The target was the malonate decarboxylase acyl carrier protein: METLRYRFDGRNGARTGLDHALVGVVASGNLEVLVERVPLGGAMEIEIVTAARGFGEIWQAVLDDFAARHSLQDVRISINDVGATPAVVSLRLEQAIDVLQGADA

The starting binder was a nanobody (VHH) of 119 residues: QVQLVESGGGLVQAGGTLKLSCAASGSISSLRSLAWYRQAPGKQRELVASIEYNGDTGYADSVKGRFTISKDNAENTLYLRMNSLKPEDTAVYYCKALRLAGGELTPYWGQGTQVTVSS

Backbone model:
């Protein structure tokens, strides 16, 4: 198990929607994503507990892309990953935002 | 099932100190997060302070440096120590617990305690 932490400052997205969201499952090739509203001074924090070691650069790339497409502030995203591919990671992150913001899919 | 009961609210003069407590009917050591919210009349409920399972804390800018969130796992109690209180802090204060177990996310809310800060 590896624990990774990423922080994105200077976010300006609206603080509307729900206080939390949970999507996904802790299962092989998948991940669970928890999003919580937390007071972070306009930041987004992402914590990852992953079964796969040594993928920090790939996680950084996926999260940089996600952060460029979404300006969430005062959120903590907690990811429990069991070997998901980058495509599955991106899918779960998008689902989590949709739930948090109250959008019907 | 977790029940949350807030106490420690009241009337205090500006500049004063209060300590709020939130007693839980079950163990808080396994909860994902605990938080204090407040709601002033005619306003939306706002997040004031949070403490995560790993001990990380966060504070709204309006209370940072004046309020301290803490918990006591042995007594199953969440606290909010409020120093340098201002009239703008007048609100009903609620505690919230978030439980993540077996792939299910369950929020619990207290019924609130009134804090009134006179000038």
């Amino acid at each position: 198990m590896e624990t990774l932490r990423y922080r994105f400052d200077g976010r300006n997205g609206a603080r509307t929607g729900l206080d939390h969201a949970l999507v996904g499952v802790v299962a092989s090739g998948n991940l669970e994503v928890l999003v919580e509203r937390v007071p972070l001074g306009g930041a987004m924090e992402i914590e990852i507990v992953t079964a796969a070691r040594g993928f920090g650069e790939i996680w950084q790339a996926v999260l940089d892309d996600f952060a460029a497409r979404h300006s969430l502030q005062d959120v903590r995203i907690s990811i429990n990953d069991v070997g998901a591919t980058p495509a599955v990671v991106s899918l779960r992150l998008e689902q989590a935002i949709d739930v948090l913001q109250g959008a019907d899919a | 099932q977790v029940q949350l009961v807030e106490s420690g609210g009241g009337l205090v003069q500006a500049g004063g100190t209060l300590k709020l407590s939130c007693a839980a009917s079950g163990s808080i050591s396994s909860l994902r997060s605990l938080a204090w919210y407040r709601q002033a009349p005619g306003k939306q409920r706002e997040l004031v302070a949070s403490i995560e399972y790993n001990g990380d804390t966060g504070y709204a800018d309006s209370v940072k440096g004046r309020f301290t969130i803490s918990k006591d796992n042995a007594e199953n109690t969440l606290y909010l120590r409020m120093n340098s209180l201002k009239p703008e802090d007048t609100a009903v204060y609620y505690c919230k617990a978030l439980r993540l177990a077996g792939g299910e996310l369950t929020p619990y809310w207290g019924q609130g305690t009134q804090v009134t800060v006179s000038s």

The site comprised target strand residues H20, L22, E32, L34, E36, R37, E47, R76 and S78, and loop residues T16, G17, D19, V38 and P39. Initially, the binder's CDR1 and CDR2 faced the charged area around E36, E47 and R76, CDR3 covered H20, L22 and L34, and the framework met D19 and R37 to P39. Numbering is sequential along each chain.

All structures and binding outcomes here were computed, and none was measured experimentally. Each candidate carried one binder edit and was compared with the running best, initially the starting design.

## Candidate 1: E52R

E52R in CDR2 gave a large predicted loss. The glutamate had rested against target R76, close to the like-charged E36. No reliable pose emerged with arginine, whose positive charge may have been repelled by R76.

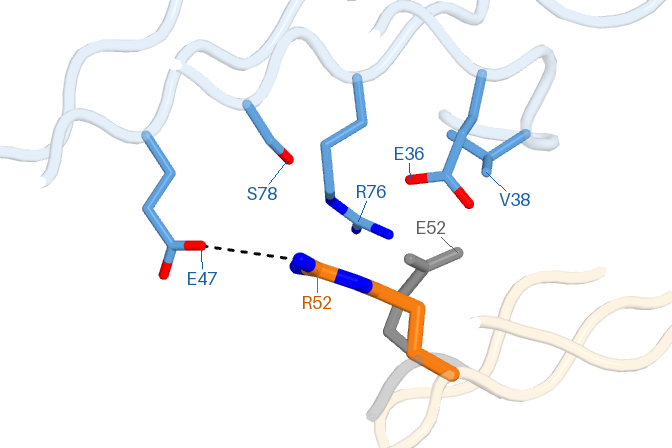
E52R beside target E36, E47 and R76, with the old side chain gray, the new one orange and target residues blue. These views use one predicted model apiece and draw its polar contacts as dashes; only those that persist from model to model count as bonds in the text.

## Candidate 2: N54K

For N54K in CDR2, the predicted loss was large. The asparagine had only grazed target R5 and R76. Lysine left the binder's placement uncertain, plausibly because it brought positive charge toward these arginines.

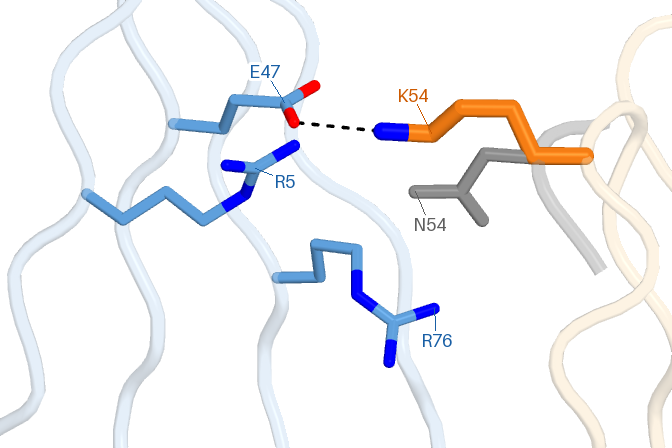
N54K with target R5, E47 and R76.

## Candidate 3: R32Y

R32Y in CDR1 produced a large predicted loss. The arginine had lain against target L34, formed a salt bridge with E36 and hydrogen-bonded to S78, despite the nearby R76. Tyrosine cannot supply that salt bridge, which may explain why the complex became uncertain.

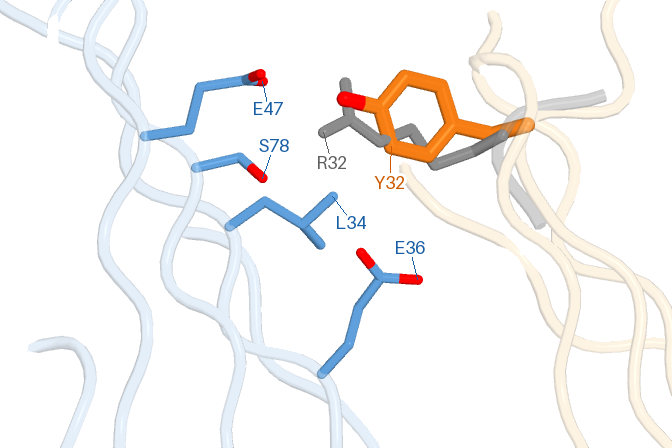
R32Y, overlaid on the earlier pose, with target L34, E36 and S78.

## Candidate 4: S50A

A predicted loss followed S50A in CDR2. The serine had scarcely reached target V38 and P39, yet removing its hydroxyl left no dependable pose. The contacts did not explain this.

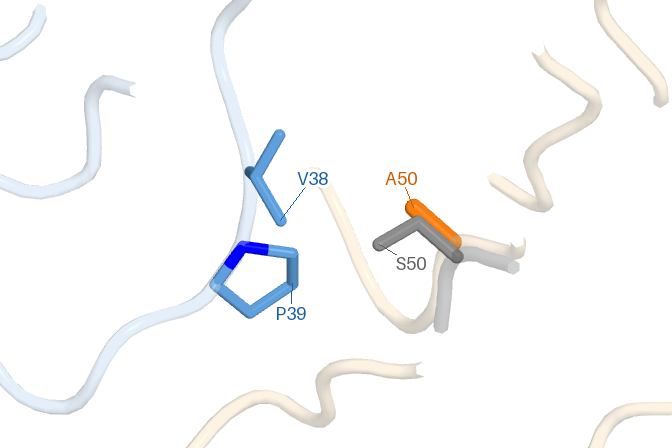
S50A with target V38 and P39.

## Candidate 5: G103Y

G103Y in CDR3 led to a large predicted loss. The glycine had skimmed target L22 and E32, and the tyrosine variant could not be placed with confidence. The ring may have lacked room, or the loop may have needed glycine's flexibility.

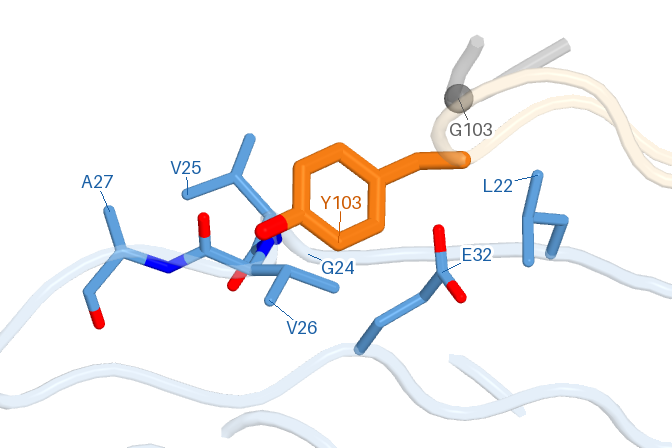
G103Y, overlaid on the earlier pose, with target L22, G24 to A27 and E32.

## Candidate 6: Y53W

With Y53W in CDR2 came a large predicted loss. The tyrosine had hydrogen-bonded to target E47. Tryptophan is bulkier and holds its hydrogen-bond donor elsewhere, either of which could account for the unresolved pose.

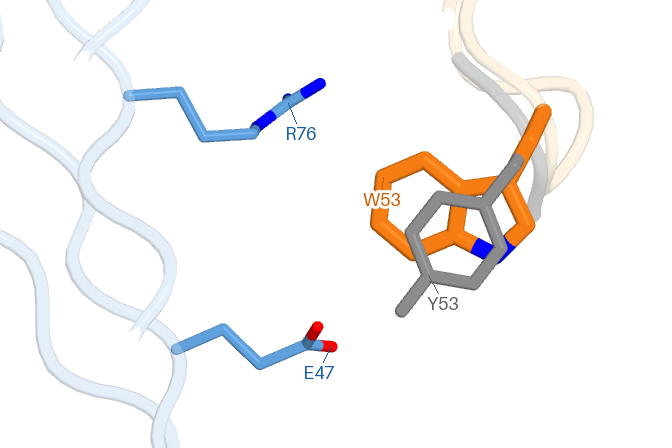
Y53W with target E47 and R76.

## Candidate 7: D56E

D56E in CDR2 registered a predicted loss. The aspartate had formed a salt bridge with target R76 while lying near E45. Glutamate kept the charge but gave no trustworthy pose, perhaps because its longer reach fitted poorly between those opposite charges.

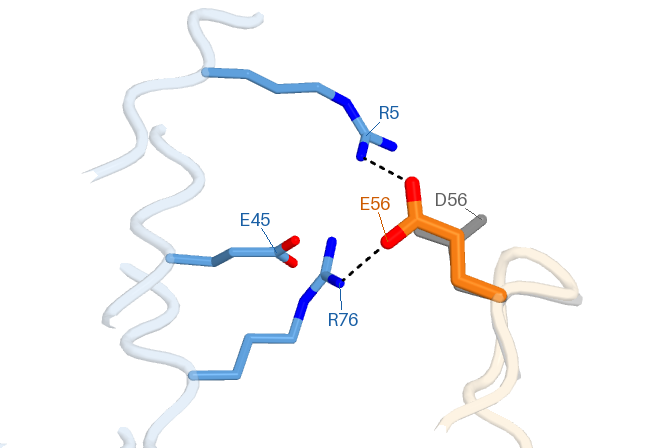
D56E with target R5, E45 and R76.

## Candidate 8: L105A

L105A in CDR3 gave a predicted gain and became the running best. Leucine had contacted target H20, L22 and L34, whereas alanine met only L22. Binder L100 switched from target L22 to L34, and binder K96 lost its hydrogen bond to H20. The smaller side chain may have let the loop settle more comfortably.

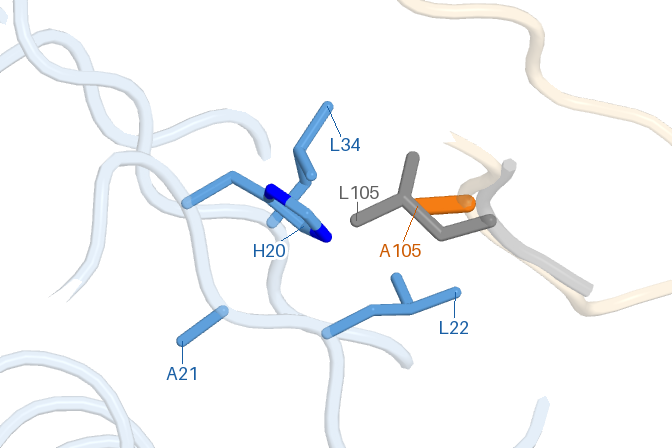
L105A with target H20, L22 and L34.

## Candidate 9: S33K

S33K in CDR1 incurred a large predicted loss. The serine had hydrogen-bonded to target E36. Although lysine complements that charge, no reliable pose was found, suggesting that it was too long for the space.

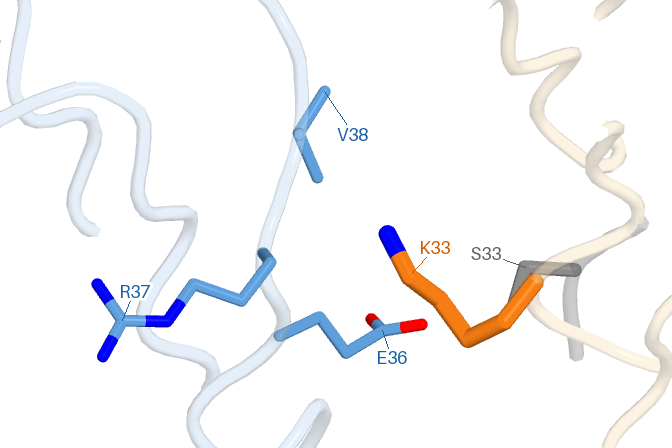
S33K, overlaid on the earlier pose, with target E36, R37 and V38.

## Candidate 10: R32E

The outcome of R32E in CDR1 was a large predicted loss. It put an acid in place of the arginine that paired with target E36 and contacted L34 and S78, and the pose became uncertain. Together with R32Y, this suggested that pairing with E36 outweighed any repulsion from target R76.

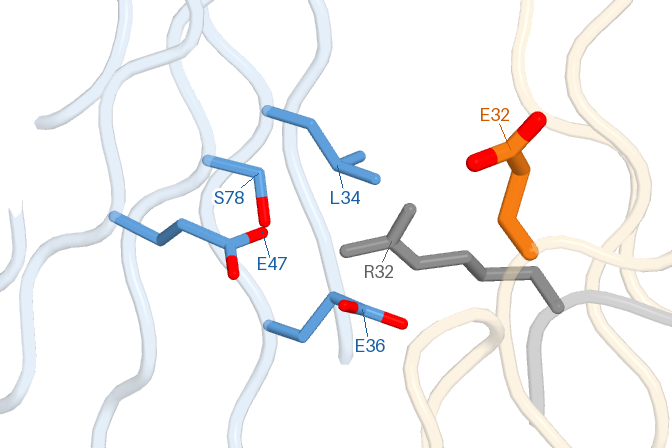
R32E with target L34, E36 and S78.

## Candidate 11: Y59G

Y59G in CDR2 left predicted binding essentially unchanged and was not kept. Both residues only brushed target P39, so the ring apparently contributed little. The salt bridge from binder D56 to target R76 disappeared without an evident net cost.

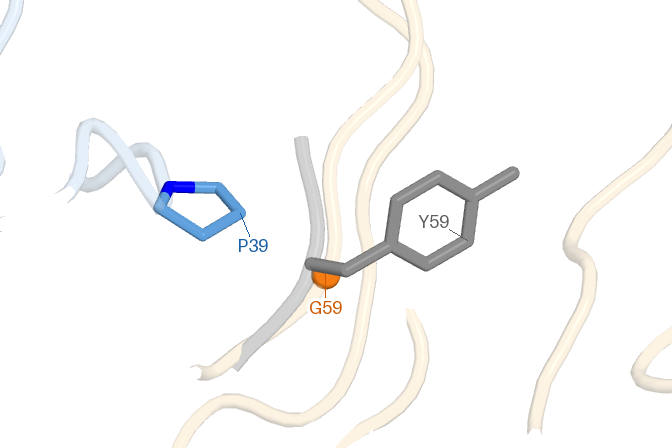
Y59G with target P39.

## Candidate 12: L100F

L100F in CDR3 brought a predicted gain, making L105A + L100F the running best. Leucine had rested on target L34 alone, while phenylalanine also reached L22 and E32. The broad ring probably covered this largely hydrophobic patch more completely.

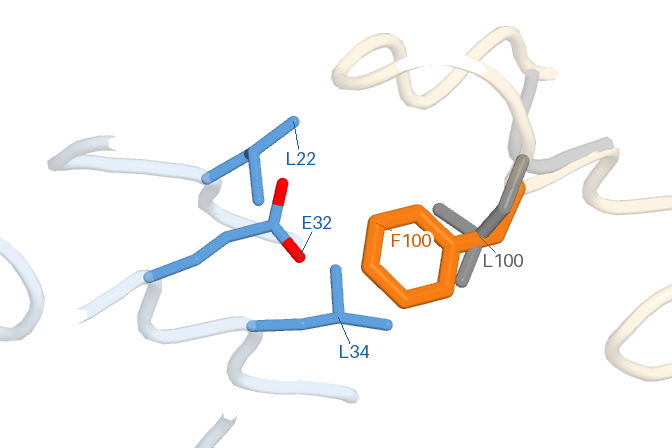
L100F with target L22, E32 and L34.

## Candidate 13: G102Y

G102Y in CDR3 made no appreciable predicted difference and was set aside. Neither residue held a lasting contact with the target, so the added ring apparently had nothing to engage.

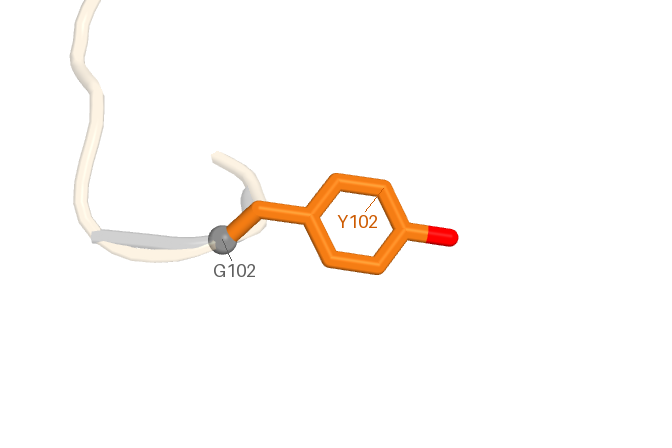
G102Y, with no target residue near enough to be drawn.

## Candidate 14: P107Y

For P107Y in CDR3, a large loss was predicted. The compact proline had sat against target H20. Tyrosine yielded no dependable pose, possibly because its ring crowded the histidine.

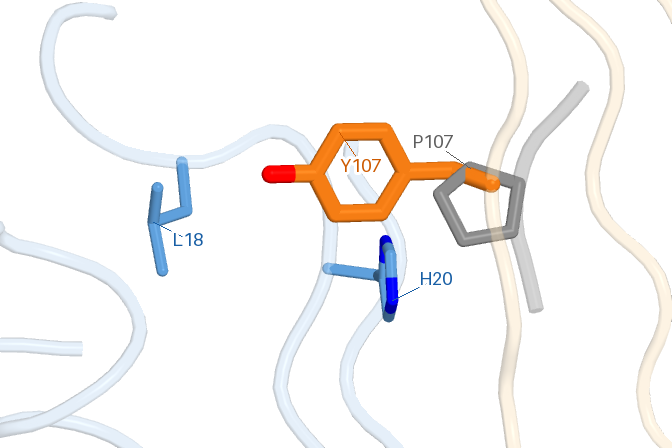
P107Y with target L18 and H20.

## Candidate 15: F100I

F100I in CDR3 resulted in a predicted loss. Isoleucine retained target L34 but gave up L22 and E32. Binder E52 also lost its contact with V38 and its salt bridge with R76, and binder W109 left D19. Like leucine, isoleucine seemed unable to span the patch that the ring covered.

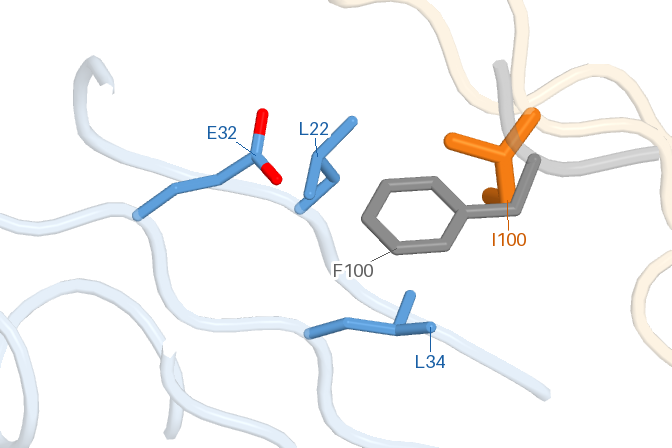
F100I with target L22, E32 and L34.

## Candidate 16: G58R

A large predicted loss accompanied G58R in CDR2. The glycine had lightly touched target P39. With arginine the binder's position was unresolved, perhaps because a long side chain could not fit against that loop.

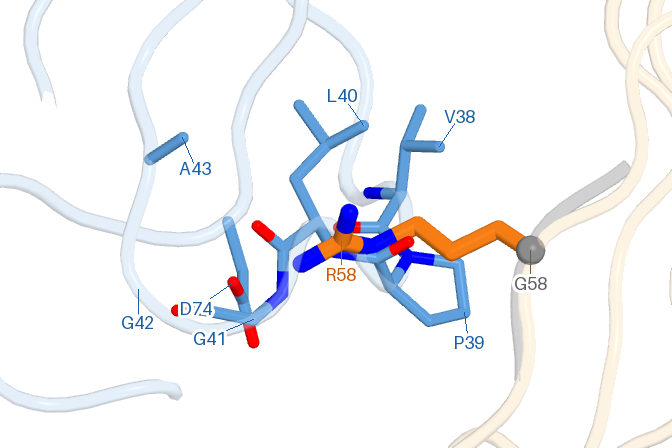
G58R, overlaid on the earlier pose, with target V38 to A43 and D74.

## Candidate 17: P107S

P107S in CDR3 yielded a predicted gain and joined L105A + L100F in the running best. Where proline had only leaned on target H20, serine hydrogen-bonded to both D19 and H20. Binder K96 gained packing and a salt bridge with D19, while binder Y37 and R45 lost their bonds to it. The backbone of binder A105 also acquired a hydrogen bond to H20. Unlike tyrosine, serine offered a hydroxyl with little bulk, which probably allowed this rearrangement.

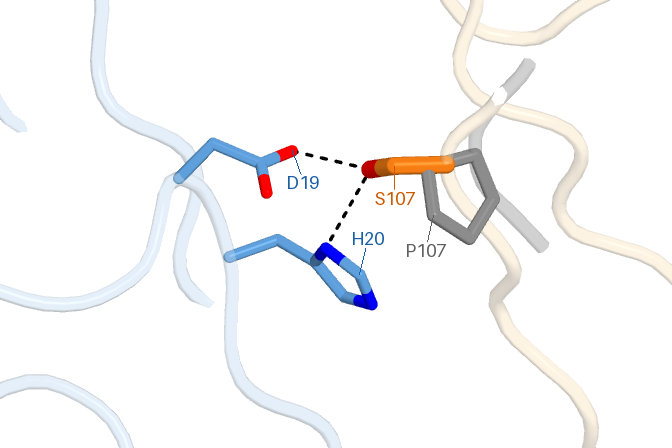
P107S with target D19 and H20.

## Candidate 18: A105G

A105G in CDR3 caused a large predicted loss. Glycine preserved the backbone hydrogen bond to target H20 but lost the contact with L22, and may have loosened the loop. Taken with the leucine result, this suggested that a methyl group was a suitable size here.

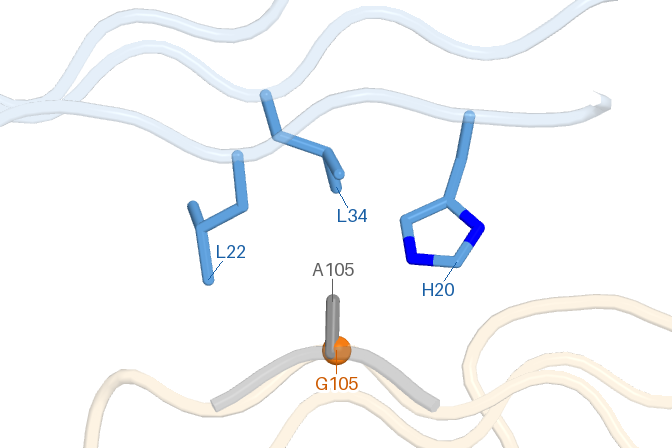
A105G with target H20, L22 and L34.

## Final design

The best design overall was L100F + L105A + P107S, a large predicted gain over the start with a confidently modelled interface.

Its sequence was: QVQLVESGGGLVQAGGTLKLSCAASGSISSLRSLAWYRQAPGKQRELVASIEYNGDTGYADSVKGRFTISKDNAENTLYLRMNSLKPEDTAVYYCKALRFAGGEATSYWGQGTQVTVSS

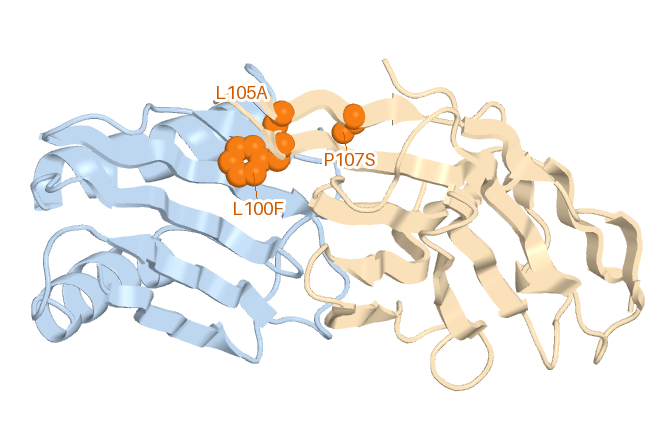
The final complex, with the target pale blue, the binder pale orange and the side chains that differ from the start as orange spheres.

## What the target favored

The predictions favored a closely fitted CDR3: an aromatic ring at binder position 100 across target L22, E32 and L34, alanine at 105 against L22, and a small polar residue at 107 bonding to D19 and H20. Binder K96 paired with D19. Binder L98 on target H20 and E36, L47 on R37 to P39, and W109 on D19 added packing, although these positions were never varied.

In CDR1 and CDR2, the predictions favored the original charges, with binder R32 paired with target E36, and binder E52 and D56 with target R76. They also preferred S33, S50 and Y53 to the replacements tried.

They disfavored new positive charge at binder positions 52 and 54, a longer acid at 56, bulky residues at 33, 58, 103 and 107, and glycine at 105. Positions 59 and 102, with little or no target contact, tolerated the edits tried but offered no predicted gain.